# A nanobody against a PadR family regulator, mutation by mutation

The starting design was a 124-residue nanobody (VHH) that sat across the strands and neighbouring loops of a PadR family transcriptional regulator from Virgisporangium. All structures and binding outcomes described here were computed predictions, and none was measured in an experiment.

Target sequence: MQCVDATQLLKGVLDLAVLAALRHDDGYGYDILRRLRTAGLEDVGDASVYGTLRRLFQAGYLTTYVVPSDEGPHRKYYALNAAGRVHLDRSSKVWRGFVSTMDQLLDERGITA

Starting nanobody: QVQLVESGGGSVQAGGSLRLSCAASGSTISNYLMAWFRQAPGKGREGVAVIYNTAKYRDAVKGRFTISQDNAKNTLYLQMNSLKPEDTAMYYCAASLPDSPRLVLYDPDDIDYWGQGTQVTVSS

Backbone model:
Amino acid sequence: MQCVDATQLLKGVLDLAVLAALRHDDGYGYDILRRLRTAGLEDVGDASVYGTLRRLFQAGYLTTYVVPSDEGPHRKYYALNAAGRVHLDRSSKVWRGFVSTMDQLLDERGITA
Amino acid sequence: QVQLVESGGGSVQAGGSLRLSCAASGSTISNYLMAWFRQAPGKGREGVAVIYNTAKYRDAVKGRFTISQDNAKNTLYLQMNSLKPEDTAMYYCAASLPDSPRLVLYDPDDIDYWGQGTQVTVSS
């Protein structure tokens, strides 16, 4: 699949990945980047994560709050709001269905009756 | 509109513990960014802890204070351990709606609702 840019394939996946990274803990941008890389998305960059956070916030899925820090810059935390949790759950189900469909299509036997 | 009433303040010696409570009425605290602020004599109000999905703290209280909430009792708590004289302040329960970017612990003017406060005094 050399003609498919991995960056283009990651666009919709990165939205779901960022939502998932916030499932159990609110986080600032560097936290979220670290969680994604630790989970195996090692090539994801700062700009992609911050662009995704902006997009998800504008869509009404996130809230933010600032916590002062004595040892560094103040931290802007991102958090799933109620709509964001619903969207994460729904998008996860859609993703699992997509994976199942793609596995069937990529199977040498194909889809059979 | 939420109404907030703090309790549990008092005097303790350094190293002691107190647990503050904030009983909420009129609305469910799970709908809000909930926080504790404090105001020492002659100083402005400063945020010390916030909870939404998870708890976050200012560095000065991290590891000593624990913010928590009991949604069944509609009550916010602040467990304060290893208290120091510099923790002496009026402590306020605070709530903000999560419908816009919030400066909660950074800017007290961003708070939508305040309690009346409860005094904490720590003797050396």

Residues are numbered sequentially along each chain, not by an antibody scheme. The nanobody's CDR2 loop met the target's acidic pair D25 and D26, while binder residues L33 and V50 leaned against target Y65. CDR3 ran alongside target residues T63 to P68. Each round mutated the parent, meaning the best design up to that point.

## CDR2 and the surface around target Y65

Round 1 tried K56->R. This CDR2 lysine formed a salt bridge with target D25, hydrogen-bonded to the backbone of D26, and lay against D26, Y65, V67 and Y77. The predicted binding call was a large loss. The variant could not be placed reliably on the target. Since arginine kept the positive charge, the likely problem was fitting its broad, flat tip where lysine's compact one had been.

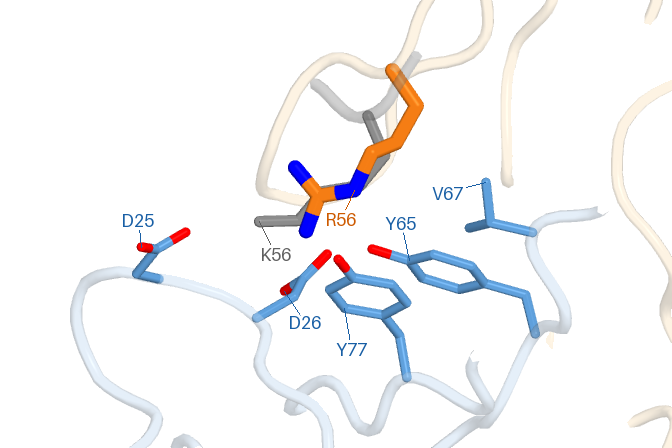
K56->R is shown with the old side chain in gray, the new one in orange, and target D25, D26, Y65, V67 and Y77 in blue. The close-ups each come from a single predicted structure, whose polar contacts are dashed; the discussion ignores those that don't recur across predictions.

Round 2 paired K56->A, removing the partner of target D25, with Y106->W, enlarging a CDR3 ring that touched target V66, P68 and H74. The predicted outcome, compared with the parent, was a large loss. No dependable binding geometry emerged. Losing the salt bridge was a plausible cause, but the tryptophan could also have contributed.

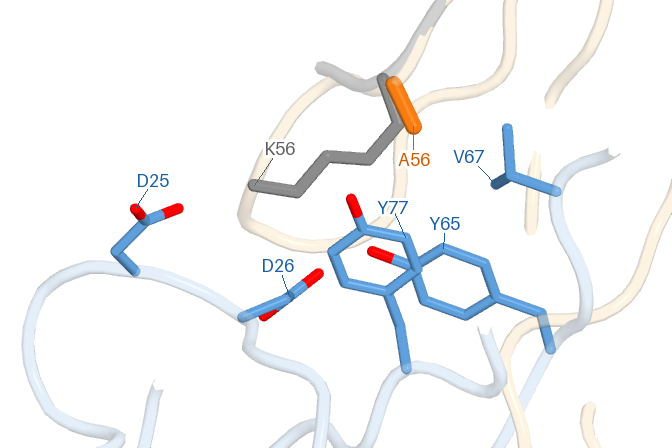
K56->A is overlaid on the parent's pose, beside target D25, D26, Y65, V67 and Y77.

Round 3 combined Y52->R, N53->L and Y57->F. Binder Y52 rested on target T63, A79 and N81, binder N53 hydrogen-bonded to target D26 and the L80 backbone, and binder Y57 grazed target V67. The prediction placed the variant far below the parent. Its position was too uncertain to read contacts from. Leucine cannot make asparagine's side-chain hydrogen bonds, which may have accounted for part of the loss.

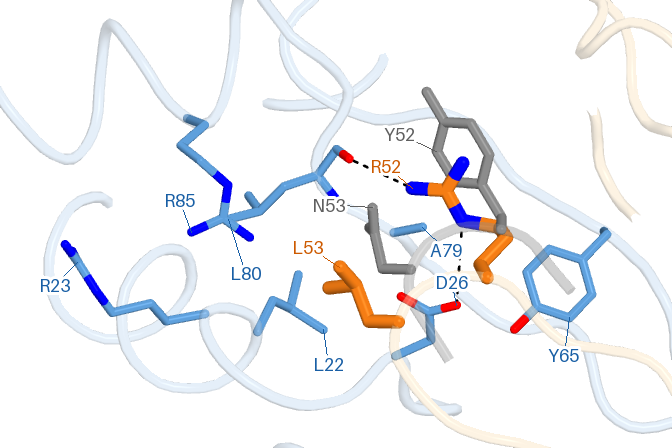
Y52->R and N53->L are shown near target D26, Y65, A79, L80 and R85.

Round 4 made L33->V, shortening the CDR1 side chain that met target Y65. The computed call was a large loss. The nanobody had no well-defined placement. Valine is also hydrophobic but branches closer to the backbone, so leucine's reach toward the ring probably mattered.

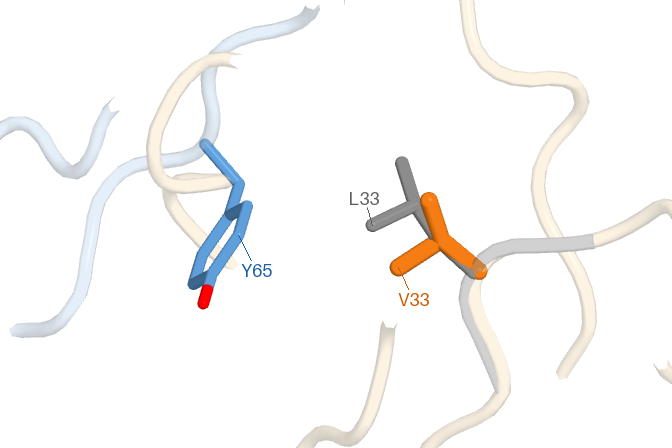
L33->V is overlaid on the parent's pose, next to target Y65.

Round 5 joined K56->R, at the salt bridge to target D25, with R58->I, at a contact with target P68. Against the parent, the predicted outcome was a large loss. The modelled complex was again unreliable. K56->R alone had already been very costly, so little could be learned about the isoleucine.

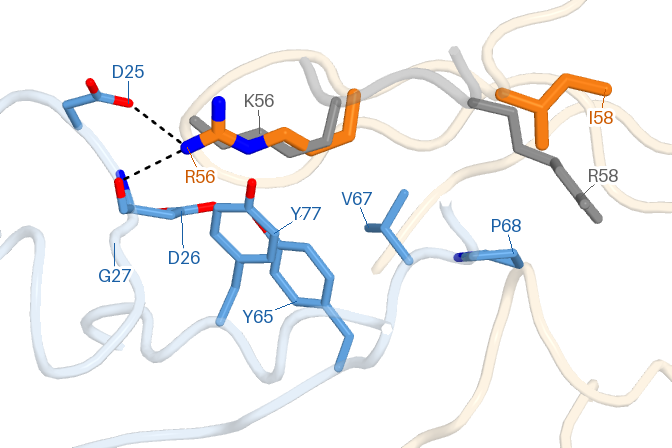
K56->R and R58->I are shown with target D25, D26, Y65, V67, P68 and Y77.

## The flanks of CDR2 and CDR3

Round 6 introduced Y52->S, R102->K and Y106->L. Binder Y52 covered target T63, A79 and N81, binder R102 skimmed target T64 to V66, and binder Y106 lay on target V66, P68 and H74. The prediction put this variant below the parent, which remained the starting design. S52 touched target Y65 in place of the tyrosine's partners, L106 kept target P68 and H74 but not V66, and binder N53 no longer pressed against target D26. Smaller side chains may have covered too little surface, though no mutation was isolated.

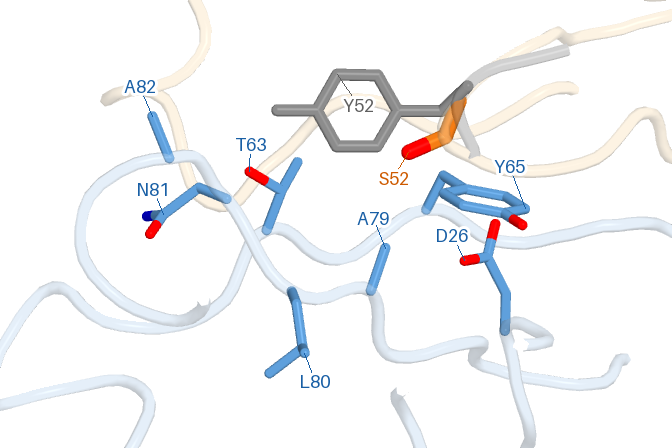
Y52->S is shown among target D26, T63, Y65, A79 and N81.

Round 7 tried T54->S, A55->G and R102->K. Binder T54 hydrogen-bonded to target D25 and the D26 backbone, A55 had no lasting contact, and R102 only brushed the target strand. The predicted call was a gain, and all three mutations passed into the new parent. S54 preserved threonine's contacts, G55 still had no stable partner, and binder K56 now lay near the like-charged target R35. K102 made backbone-to-backbone hydrogen bonds with target T64 and V66. That pairing may have helped, as may a more flexible CDR2, but R102->K had also been present in round 6 and could not take the credit alone.

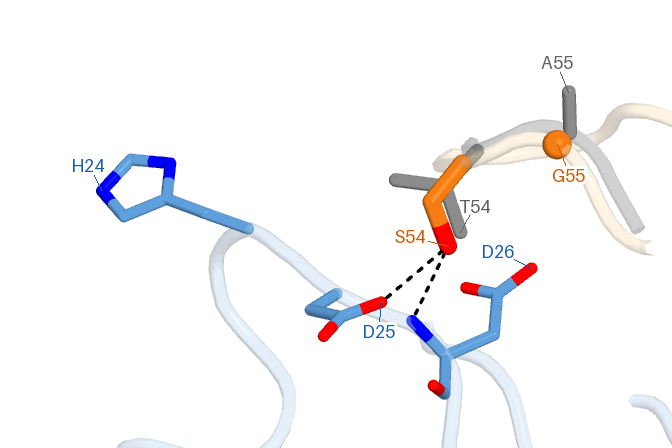
T54->S and A55->G are shown beside target H24, D25 and D26.

Round 8 made L105->M, where the parent's leucine sat against target V67 and P68. The predicted outcome was about even with the parent, so leucine stayed. Methionine touched the same residues, suggesting that either hydrophobic side chain could cover this patch.

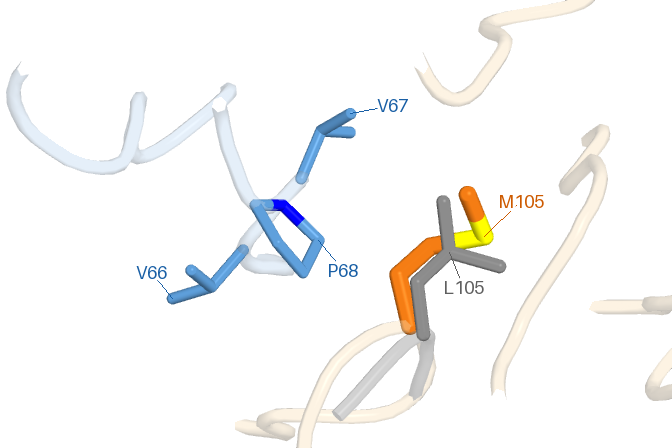
L105->M is shown against target V66, V67 and P68.

Round 9 combined D59->Q and P101->L. Binder D59 touched target D70 and hydrogen-bonded to its backbone despite their shared negative charge, while P101 leaned on target F57. The variant was predicted to fall below the parent. Q59 still touched target D70 but lost the hydrogen bond, and L101 found no consistent partner. Binder L105 gained contact with target Y65, but R58 left target P68 and K102 lost its backbone pairing. Any relief from charge repulsion was apparently outweighed by these losses.

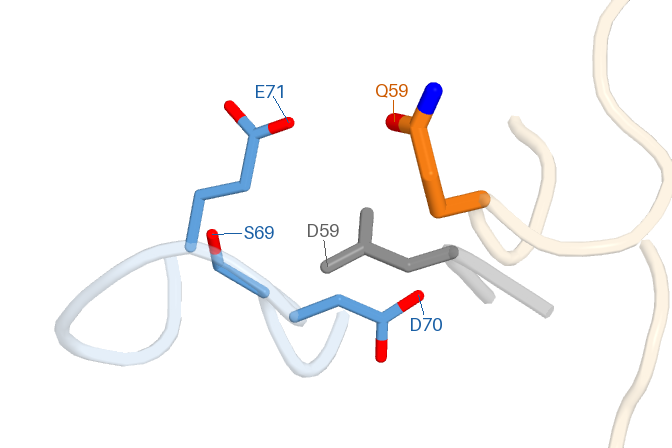
D59->Q is shown next to target S69, D70 and E71.

Round 10 brought together K56->R, P98->A and K102->R. Binder K56 bridged to target D25, P98 touched target T63 and bonded to it through the backbone, and K102 paired with target T64 and V66. The computed call was a large loss. With no trustworthy placement, there were no contacts to show how the mutations shared the blame.

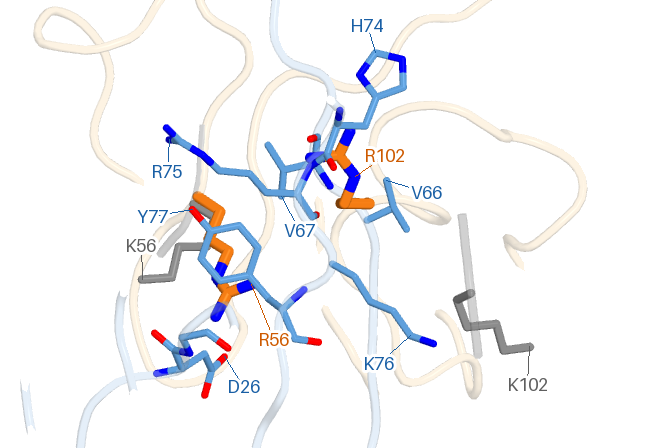
K56->R and K102->R are overlaid on the parent's pose, near target D26, V66, V67, H74 and Y77.

Round 11 tested just K56->R and K102->R, changing the same partners of target D25 and of the T64 to V66 backbone. Relative to the parent, the predicted outcome was a loss. R56 kept the salt bridge and target Y77 but lost D26 and Y65, and R102 merely brushed the strand. Binder R58, D59 and P101 also lost interactions. The drop was milder than in round 10, which suggested that P98 was helping, perhaps by stiffening CDR3 beside target T63.

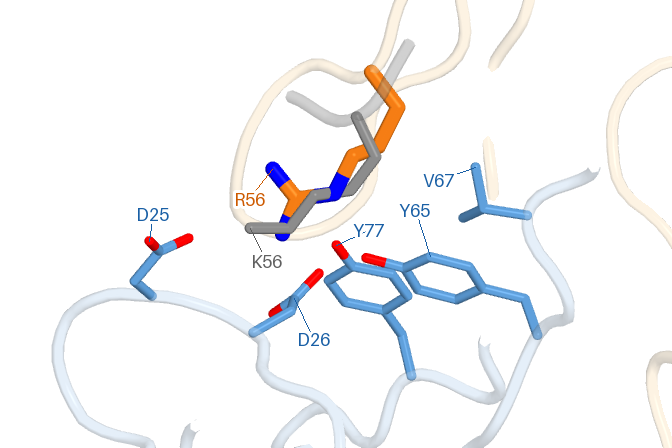
K56->R is shown with target D25, D26, Y65, V67 and Y77.

## The target's strand edge and acidic loop

Round 12 paired P101->G with Y106->D. The proline contacted target F57, and the tyrosine lay against target P68 and H74. The prediction placed the variant above the parent, and both mutations were carried forward. G101 gave up target F57 and made a backbone hydrogen bond to T64, while binder K102 lost its own bond to that residue. D106 stayed against target P68. Glycine may have let CDR3 settle differently along the strand, although its effect could not be separated from the aspartate's.

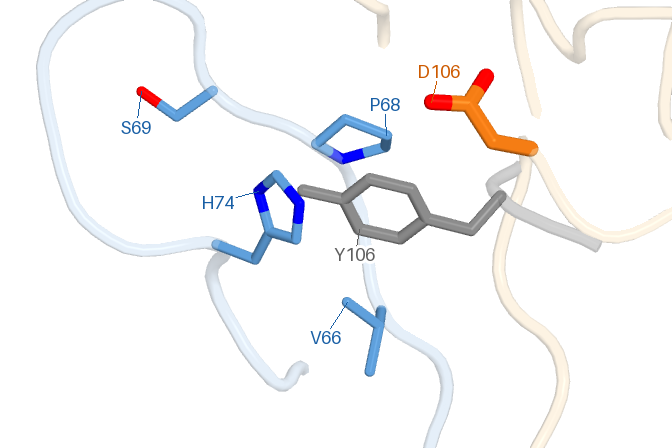
Y106->D is shown near target V66, P68, S69 and H74.

Round 13 applied K56->R alone to this parent, in which the lysine engaged target D25, D26, Y65 and Y77. The predicted call was a loss. Arginine retained both the salt bridge and the bond to the D26 backbone, but binder N53 lost its backbone hydrogen bond to target D26, and S54 no longer nestled against D25. The bulkier side chain seemed to fit at its neighbours' expense, a cost easily missed by inspecting only the mutated residue.

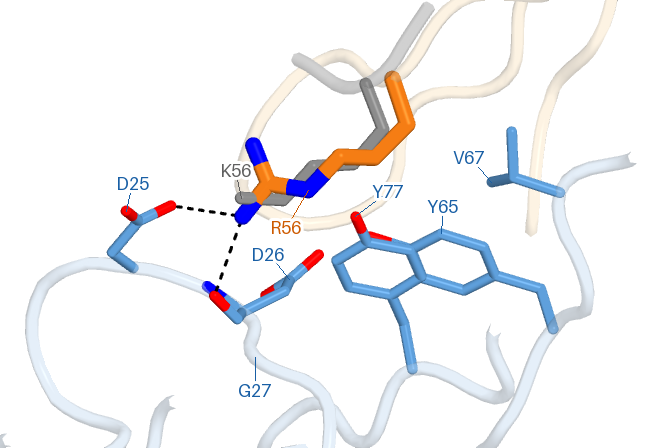
K56->R is shown among target D25, D26, G27, Y65, V67 and Y77.

Round 14 combined S54->G, K56->R and S100->T. Binder S54 and K56 both bonded to target D25 and the D26 backbone, while S100 lightly touched target F57 and T64. The predicted outcome against the parent was a large loss. No reliable arrangement was found. Removing the hydroxyl at binder position 54 may have compounded the cost of arginine, though T100 could not be cleared.

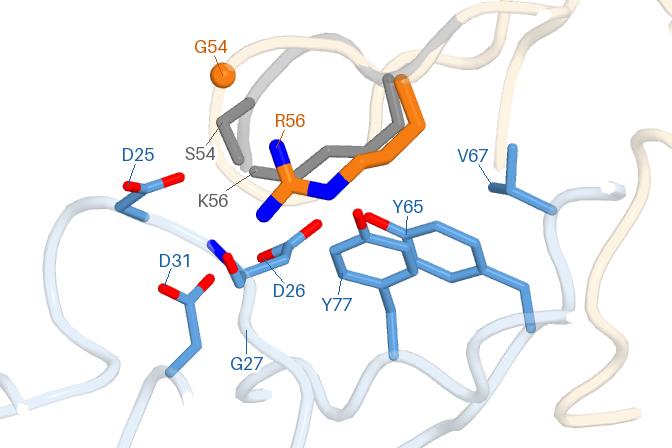
K56->R and S54->G are overlaid on the parent's pose, beside target D25, D26, D31, Y65 and Y77.

Round 15 made V104->A, trimming a CDR3 residue that had only glancing contact with target V66. The prediction put it above the parent, which it replaced. Alanine now sat against target V66, and binder L103 gained contact with target Y65, while L105 lost target P68. The smaller side chain probably allowed the loop a closer approach.

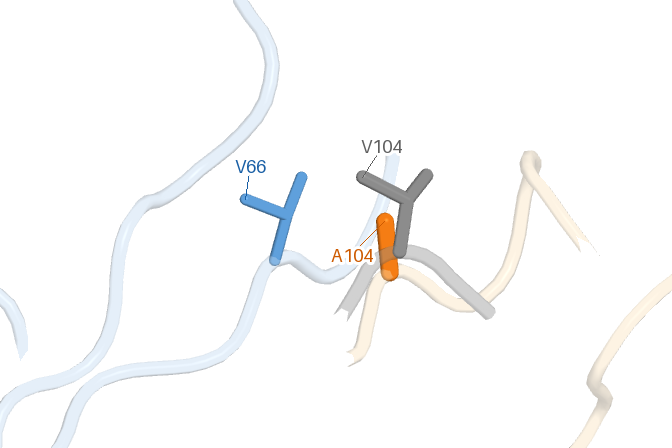
V104->A is shown next to target V66.

Round 16 tried G101->V, where the glycine's backbone hydrogen-bonded to target T64. The computed call was a loss, so glycine stayed. Valine only grazed T64, without the bond, and binder A104 lost its close fit with target V66. A branched side chain here probably held the loop away from the strand or restricted its shape.

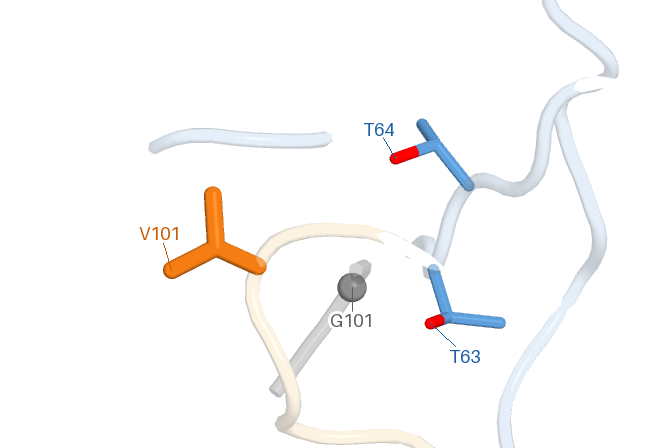
G101->V is shown beside target T63 and T64.

## The interface as a whole

The best design came from round 15 and carried T54->S, A55->G, P101->G, R102->K, V104->A and Y106->D. It was predicted to bind far better than the starting design, and its interface was modelled with confidence.

Final nanobody: QVQLVESGGGSVQAGGSLRLSCAASGSTISNYLMAWFRQAPGKGREGVAVIYNSGKYRDAVKGRFTISQDNAKNTLYLQMNSLKPEDTAMYYCAASLPDSGKLALDDPDDIDYWGQGTQVTVSS

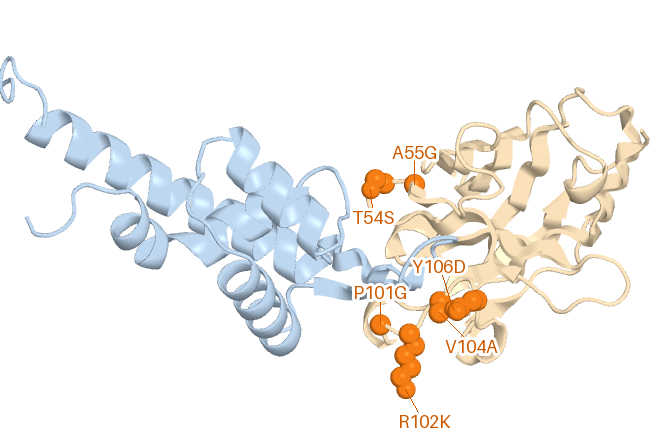
The whole final complex is shown with the target in pale blue, the binder in pale orange, and side chains that differ from the start as orange spheres.

At the target's D25 and D26, the predictions favored lysine at binder position 56, supported by the hydrogen bonds of N53 and a small hydroxyl side chain at 54. Nearby they favored hydrophobic cover, with binder L33 and V50 on target Y65 and the Y52 ring across target T63, A79 and N81. Binder R58 and D59 extended the interface to target P68 and D70.

Along the target strand, the predictions favored a CDR3 that could bring its backbone close. That meant keeping P98, with glycine at 101 and alanine at 104, while binder L103 and L105 paired with the backbone of target V66. Binder position 105 accepted leucine or methionine. Position 106 did not need a ring, as its aspartate touched target P68 and hydrogen-bonded to H74 in the final model.

The clearest things to avoid, each predicted to weaken binding on its own, were arginine at binder position 56 and valine at 33 or 101. Replacing binder Y52, N53 or D59, or removing the hydroxyl at 54, also looked unfavorable, although those mutations were only seen in combination with others.